Target, a bacterial carboxymuconolactone decarboxylase-like domain-containing protein: MNERNKKLIAIGASVGANCHPCLEFHVGRALEMGIDREEIEAAVEVGKAVRRGAAGSMDKLALNLVRDRLGASSCSAGACSGAGCCS

Starting design, a 93-residue minibinder: SSLLSEEEEEEIEEAILRLLIIAAKNPEFAPLAKKIMYGYATLPEDSPELRADRRRAYEELKAAVEATKNSDSPVVKSARENMEIMIKILAAQ

The two are predicted to dock like this:
């Protein structure tokens, strides 16, 4: 199978598992392969979907981090106020 | 160490995709999906940083398989099958 897809799945799995060393490792490998930042960020969103099913407060934090780029595209109003990591 | 075949890698990729769908629909499954993804995220053993997390993922998967042994939930049964696959991969490492 495509090596790029395998790295992106590993990134998503790292985020879904909340494993910081895993994420740092796989993002580093993806960058060495020339995978661009936008694809890496898309893989991160996949992992966040799993965590949304597990933790609402973690979902709000992740949405604030990612949505700073996208501007609350699909979020309910509560996510904008709950983040300690954005502001 | 043994090389994973392309077929085994495709099985893992499909399992991760199914876990994402199932976790989105079934909050009780999300903790199990996390353990499977944790195992997958630790597969490269050429980093000392991942060694401890790989060991933890392996132990968590084994404990989760045992803890869910008697569940009649179809979602949990599917997760258990995927956890067993991940355990075998981690043990072969």
């Amino acid at each position: 199978m495509n090596e790029r897809n395998k790295k992106l799945i590993a990134i998503g799995a790292s985020v879904g598992a909340n494993c910081h060393p895993c994420l740092e490792f796989h993002v580093g490998r993806a960058l060495e392969m020339g995978i661009d930042r936008e694809e890496i960020e898309a893989a991160v969103e996949v992992g966040k979907a799993v965590r949304r099913g597990a933790a609402g407060s973690m979902d709000k934090l992740a949405l604030n981090l990612v949505r700073d780029r996208l501007g609350a595209s699909s979020c309910s109003a509560g996510a904008c106020s709950g983040a300690g990591c954005c502001s | 160490s043994s090389l994973l075949s392309e077929e085994e890698e495709e099985e893992i990729e499909e399992a991760i995709l199914r876990l994402l769908i199932i976790a989105a629909k079934n909050p009780e499954f999300a903790p199990l999906a996390k353990k499977i993804m944790y195992g997958y995220a630790t597969l490269p053993e050429d980093s000392p940083e991942l060694r401890a997390d790989r060991r933890r993922a392996y132990e968590e998967l084994k404990a989760a398989v045992e803890a869910t042994k008697n569940s009649d939930s179809p979602v949990v049964k599917s997760a258990r099958e995927n956890m067993e696959i991940m355990i075998k991969i981690l043990a072969a490492q």

The site is mostly helical and nonpolar. Small target residues, including Ala10, Ala13, Gly16 and Ala17, form a low surface, with Ile9 and Val50 nearby and a patch of Cys19, Pro21, Cys22 and Phe25 alongside. The binder lays its second helix across this surface, while its first helix reaches target Lys6, Ile9 and Val50 and its third meets the cysteine patch. All structures here are models, and the effects on binding are estimates that no experiment has tested. Each candidate mutates the parent, meaning the best binder so far.

The first candidate changes Glu13 to Gln and Asp53 to Asn. In the parent, Glu13 lies against target Met1, Lys6 and Ile9, and Asp53 against target Cys19. All told, the variant is predicted to bind more weakly, and it is dropped. Its placement on the target is too uncertain to assign contacts. Both mutations remove a negative charge while keeping the shape, so lost attraction to target Lys6 is one possible cause.

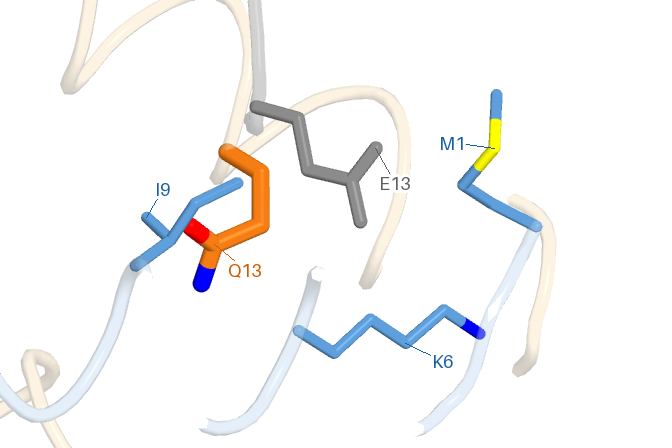
Glu13 to Gln is laid onto the parent's pose beside target Met1, Lys6 and Ile9, with the old side chain gray, the new one orange and target residues blue. Each close-up shows one of several predicted models, with close polar atoms joined by dashes; some don't hold up in repeat predictions, and the text doesn't count them.

The next candidate combines Ile16 to Met, Lys34 to Glu and Ser47 to Phe. Ile16 grazes target Ile9, Lys34 rests on target Ala17, and Ser47, in a loop, meets target Phe25. As far as predicted binding goes, the combination is detrimental, and the parent stays. No reliable bound arrangement emerges. The charge reversal or the bulky ring in the loop could be responsible, but their effects cannot be separated.

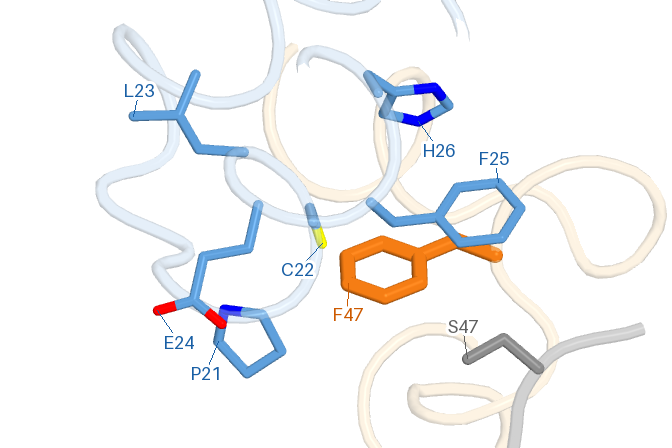
Ser47 to Phe is overlaid on the parent's pose, with target residues Pro21 through His26.

Asp53 to Met is tried alone, replacing the third-helix acid that touches target Cys19. With this mutation, the binder's predicted affinity falls, so it is not kept. The model gives no dependable position for the complex. Methionine is a reasonable chemical match for a cysteine patch, and the contacts do not explain why it fares worse in this parent.

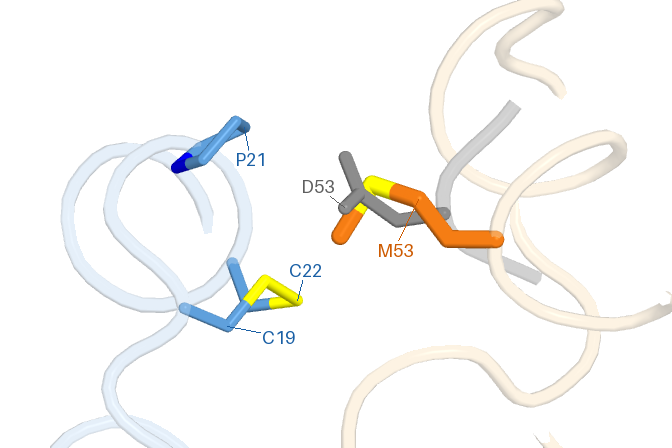
Asp53 to Met is shown with target Cys19, Pro21 and Cys22.

Glu13 to Asp, Tyr40 to Asn and Leu50 to Glu come together. Glu13 sits by the target's N-terminal residues, Tyr40 covers target Ile9, Ala10 and Ala13, and Leu50 covers target Pro21, Cys22 and Phe25. So altered, the binder is expected to bind far less readily, and the parent stands. The new contacts cannot be trusted, but putting polar groups against two nonpolar patches probably sacrifices packing and adds a cost for stripping away water.

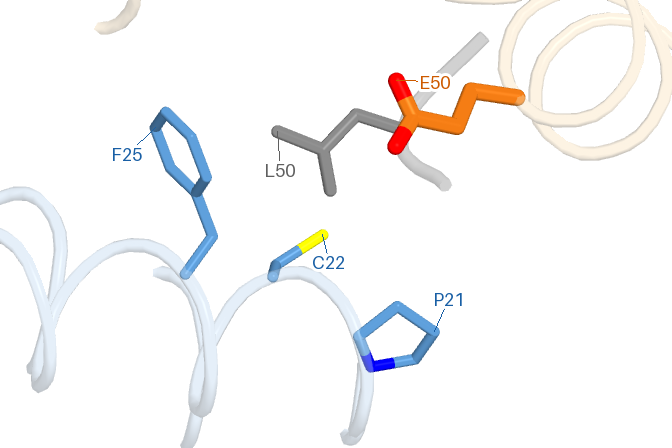
Leu50 to Glu is laid onto the parent's pose near target Pro21, Cys22 and Phe25.

Another candidate takes Glu6 to Val, Lys34 to Phe and Pro44 to Asp. Glu6 has no lasting contact with the target, Lys34 touches target Ala17, and Pro44 meets target Phe25 and His26. Carrying these mutations, the binder is predicted to bind worse than the parent and is set aside. It has no well-defined pose. A rigid ring at position 34 or a charge beside target Phe25 may fit poorly.

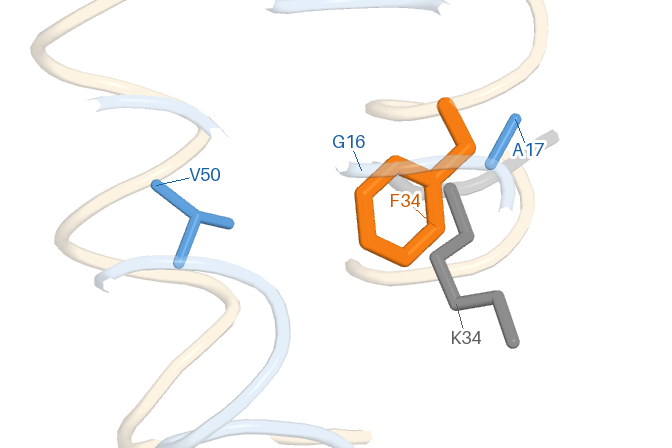
Lys34 to Phe appears with target Gly16, Ala17 and Val50.

Glu10 to Ile is paired with Lys34 to Asp. Glu10 makes no consistent target contact, while Lys34 lies on target Ala17. The variant shows greatly reduced binding in the prediction and is discarded. Its docking is unresolved. Aspartate lacks lysine's long nonpolar stem and is less comfortable within a helix, which makes position 34 the likelier cause, though it is not isolated.

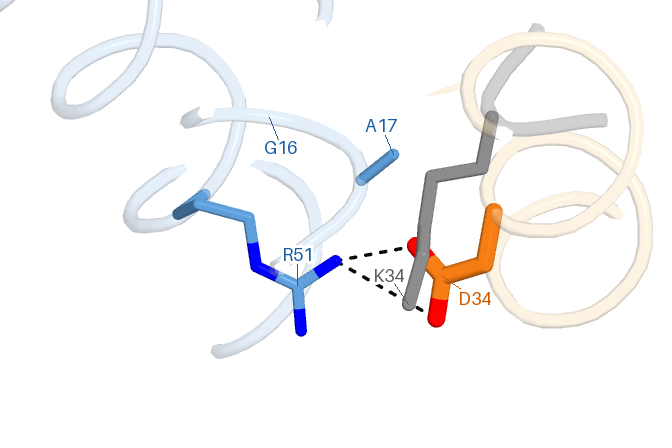
Lys34 to Asp is drawn with target Gly16, Ala17 and Arg51.

Leu20 to Met changes a first-helix residue that touches target Val50. All told, this variant is predicted to bind more strongly, and it becomes the parent. Met20 keeps Val50 and also reaches target Ile9, Gly12, Ala13 and Val46. Elsewhere, binder Leu17 gains target Ile9 and binder Lys34 gains target Arg51. The longer, flexible side chain probably fills room that the small Gly12 and Ala13 leave between the target's helices.

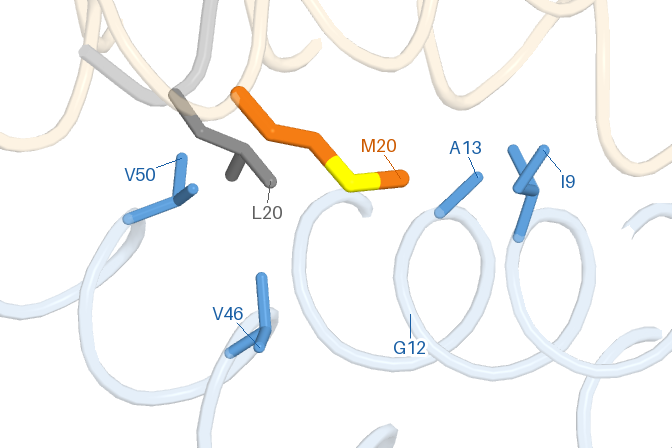
Leu20 to Met is shown among target Ile9, Gly12, Ala13, Val46 and Val50.

Leu17 to Ile, Pro27 to His and Tyr38 to Ser follow. Leu17 touches target Ile9, Pro27 sits on target Gly53, and Tyr38 covers target Ala17 and Cys19. For predicted binding, the set is strongly detrimental, and none of it is kept. The binder cannot be placed with confidence. Serine would leave most of the ring's space empty, and histidine may crowd the target helix at Gly53.

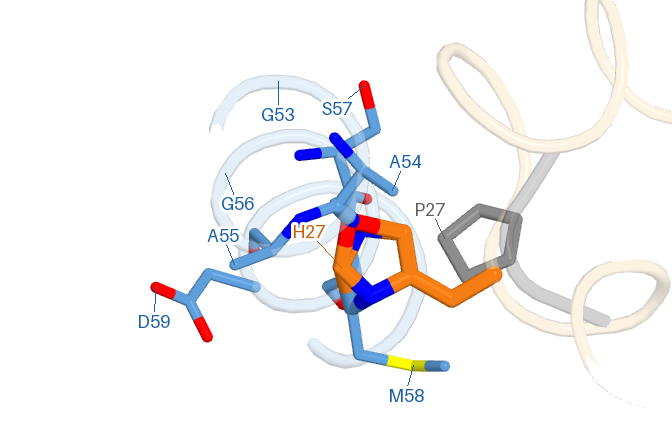
Pro27 to His is shown along the target stretch from Gly53 to Asp59.

The next candidate carries Glu13 to Lys, Lys34 to Pro and Glu49 to Met. Glu13 contacts target Lys6 and Ile9, Lys34 contacts target Arg51, and Glu49 only brushes target Phe25. Through these mutations, computed affinity falls sharply, leaving the parent in place. No credible complex is found. Proline probably disrupts the binder's central contact helix, and the new lysine may repel target Lys6.

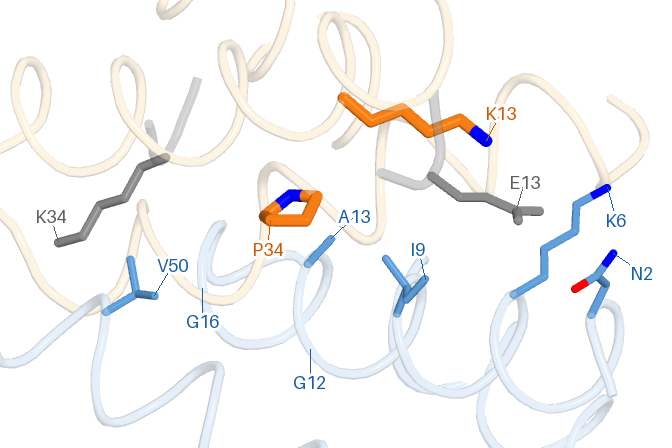
Lys34 to Pro and Glu13 to Lys are laid onto the parent's pose, with target residues including Lys6, Ile9, Gly16 and Val50.

Met20 to Ala comes with Lys34 to Leu and Lys88 to Arg. Met20 bridges the target helices bearing Ile9 and Val50, Lys34 leans on target Arg51, and Lys88 has no stable target contact. The binder is now expected to bind less readily, so the parent remains. In a shifted pose, Ala20 only skims target Val46 and Val50, while Leu34 meets target Gly16 and Val50 and Arg88 stays uninvolved. Binder Met37 trades target Val50 for Gly12, and binder Tyr40 loses target Ala10. Emptying the space that methionine fills is the likeliest cause.

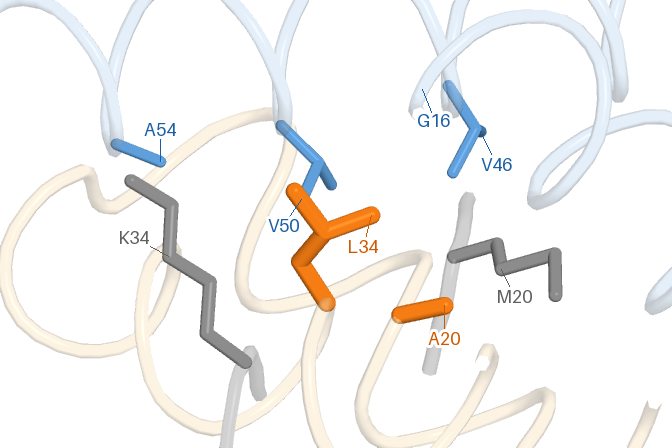
Met20 to Ala and Lys34 to Leu are shown with target Gly16, Val46, Val50 and Ala54, the old binder laid onto the new pose.

Lys34 to Gln, Tyr38 to Phe and Asp53 to Met are tried together. Lys34 touches target Arg51, Tyr38 target Ala17 and Cys19, and Asp53 that same cysteine. Carrying all three, the binder is predicted to bind better than the parent and replaces it. The pose moves: Gln34 meets target Ala54, Phe38 lies over target Ala13, Gly16 and Ala17, and Met53 has no steady partner. Binder Ala24 and Ala30 gain target Val46 and Val50 respectively, while binder Met20 loses target Ala13 and Val50. A ring without a hydroxyl may suit this nonpolar surface, and a neutral residue 34 avoids like charges near Arg51. Since Asp53 to Met is unfavorable alone, the gain presumably depends on its companions or the changed parent.

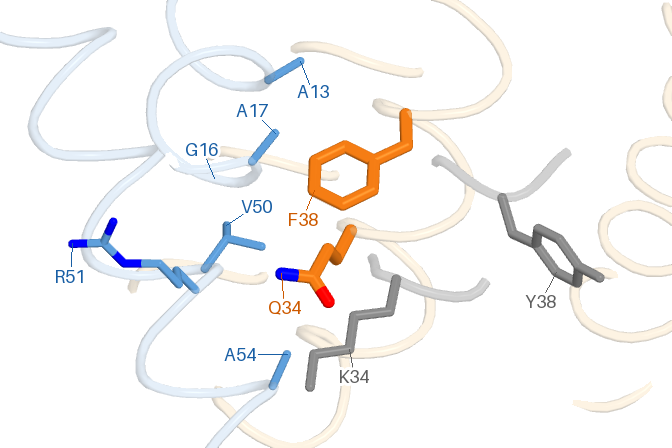
Lys34 to Gln and Tyr38 to Phe are shown with target Ala13, Gly16, Ala17, Arg51 and Ala54, the old binder laid onto the new pose.

Leu17 to Ile, Ala23 to Ile and Ala24 to Glu all alter the first helix. Leu17 touches target Asn5, Leu8 and Ile9, Ala23 just reaches target Val50, and Ala24 rests on target Val46. The variant shows improved binding in the model and is carried forward. The pose shifts again, with Ile17 on target Ile9, Ile23 against target Val50 and Glu24 making no regular contact. Binder Gln34 gains a hydrogen bond to the backbone of target Gly16, and binder Phe38 reaches target Cys19. Fuller packing on Val50 and that bond plausibly help, but no single mutation can be credited.

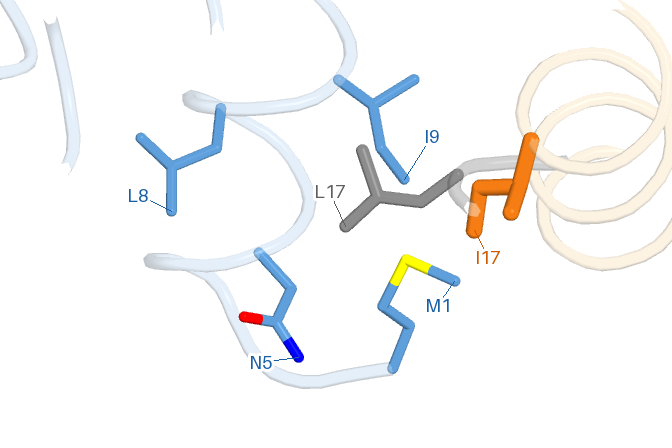
Leu17 to Ile appears beside target Met1, Asn5, Leu8 and Ile9.

Ile17 to Met then changes only the residue lying on target Ile9. All told, the variant is predicted to bind far more weakly, and Ile17 stays. Met17 holds no steady contact with the target. A branched side chain may sit better here than a flexible one, though so small a change in contacts does not explain so large a drop.

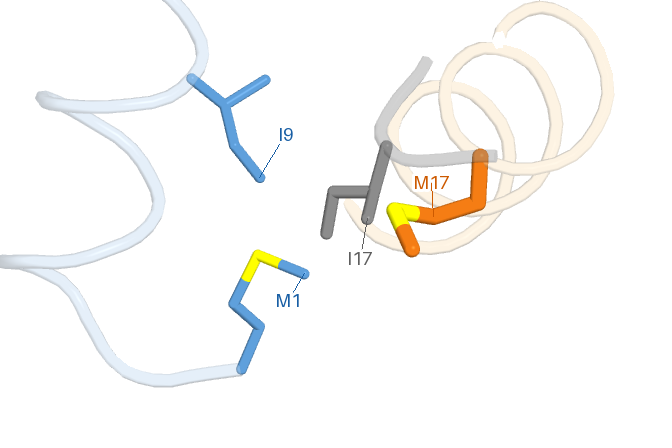
Ile17 to Met is drawn with target Met1 and Ile9.

Ile22 to Glu is paired with Pro44 to Val. Ile22 has no persistent target contact, and Pro44, at the end of the second helix, touches target His26. As far as predicted binding goes, the pair is highly beneficial and gives the new parent. Glu22 stays off the target, and Val44 only grazes target Ala10 and His26. However, binder Glu45 gains target His26 and binder Glu49 gains target Phe25, while the first helix gives up some contact with target Lys6 and Ile9, including that of Ile17. Removing proline may let the helix end and adjoining loop settle against the target, although Glu22 could contribute indirectly.

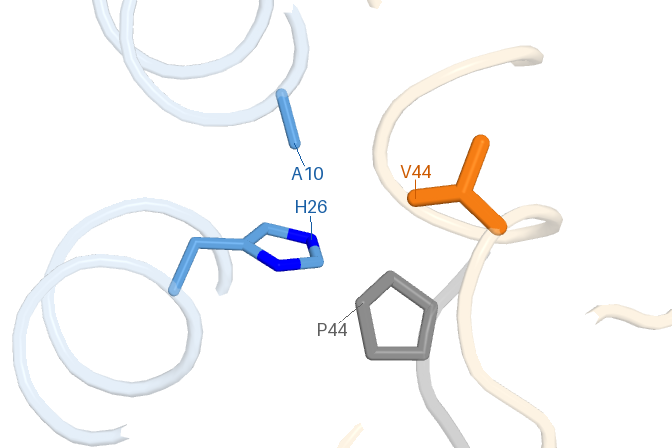
Pro44 to Val is shown with target Ala10 and His26, the old binder laid onto the new pose.

Glu13 to His replaces a residue that now touches only target Ile9. With this mutation, predicted affinity holds about steady, and the parent is retained. His13 keeps Ile9 and adds target Met1. In this pose, the position seems not to need a negative charge.

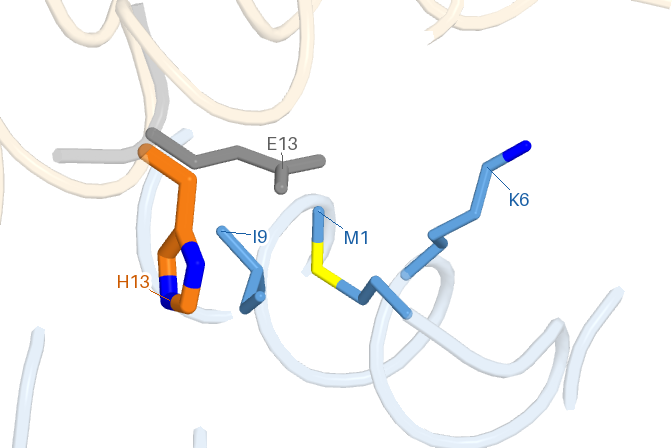
Glu13 to His is shown beside target Met1, Lys6 and Ile9.

Phe38 to Tyr and Met53 to Phe both face the cysteine patch. Phe38 contacts target Ala17, Cys19 and Cys22, and Met53 by now contacts target Cys19, Pro21 and Cys22. So modified, the binder is expected to bind less readily, and neither mutation is kept. Tyr38 loses Cys22 and Phe53 retains only Pro21, although binder Glu45 gains a salt bridge to target Arg29. The added hydroxyl and the stiffer ring probably fit less closely around the cysteines.

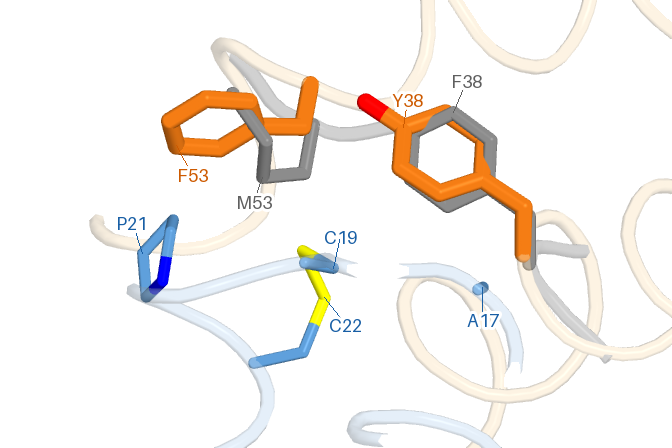
Phe38 to Tyr and Met53 to Phe appear with target Ala17, Cys19, Pro21 and Cys22.

Gln34 to Glu swaps the amide that hydrogen bonds to the backbone of target Gly16 for an acid. Carrying it, the binder is predicted to bind worse than the parent, so Gln34 stays. Glu34 forms a salt bridge with target Arg51 instead, and binder Pro27 and Ala30 lose target Gly53. Glutamate cannot donate a hydrogen bond to a backbone carbonyl, and the new charge pair apparently fails to repay the lost bond and packing.

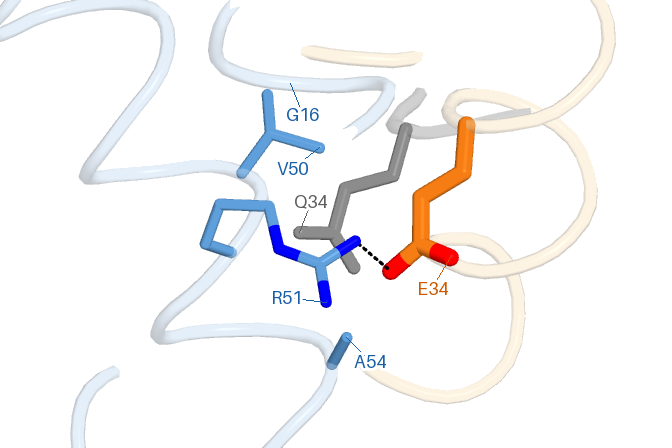
Gln34 to Glu is shown with target Gly16, Val50, Arg51 and Ala54.

The best design overall is the candidate that introduces Glu22 and Val44, and it also inherits Ile17, Met20, Ile23, Glu24, Gln34, Phe38 and Met53. Its interface is modeled with confidence, and it is predicted to bind far better than the starting design.

Its sequence: SSLLSEEEEEEIEEAIIRLMIEIEKNPEFAPLAQKIMFGYATLVEDSPELRAMRRRAYEELKAAVEATKNSDSPVVKSARENMEIMIKILAAQ

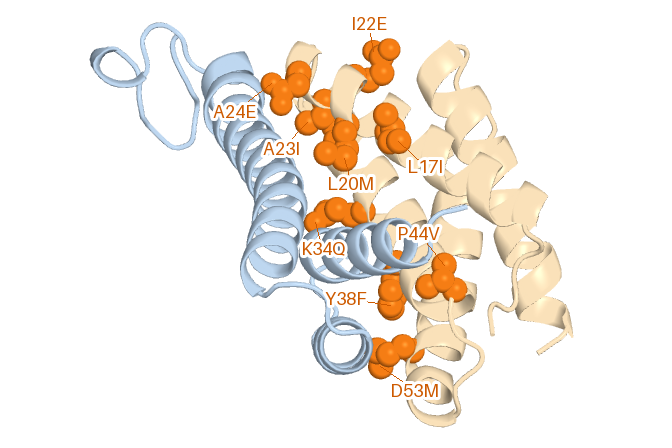
The whole final complex is shown with the target pale blue, the binder pale orange and side chains that differ from the start as orange spheres.

The predictions favor a binder that covers this target's small, nonpolar residues with closely fitting hydrophobic side chains. On the binder's first helix, that means Met20 against target Val46 and Val50, the only gain traced to a single mutation, with Ile23 also on Val50. On the second, Met37 and Tyr40 cover the target helix from Ile9 to Gly16, and the small Ala41 sits close, its backbone hydrogen bonded to target His26. Binder Phe38, Leu50 and a flexible Met53 enclose the patch from target Cys19 to Phe25, though Met53 is favored only alongside other mutations. The preferred polar contacts are a neutral amide at position 34 for the backbone of target Gly16, and salt bridges at the rim from binder Glu9 and Glu45 to target Lys6 and Lys7.

The predictions disfavor an acid at binder position 34, even one that makes a salt bridge, and methionine in place of Ile17. On the weaker evidence of combined mutations, they also argue against proline at 34 or 44, alanine at 20, an aromatic ring at 53, and small polar or charged side chains at 38, 40 and 50.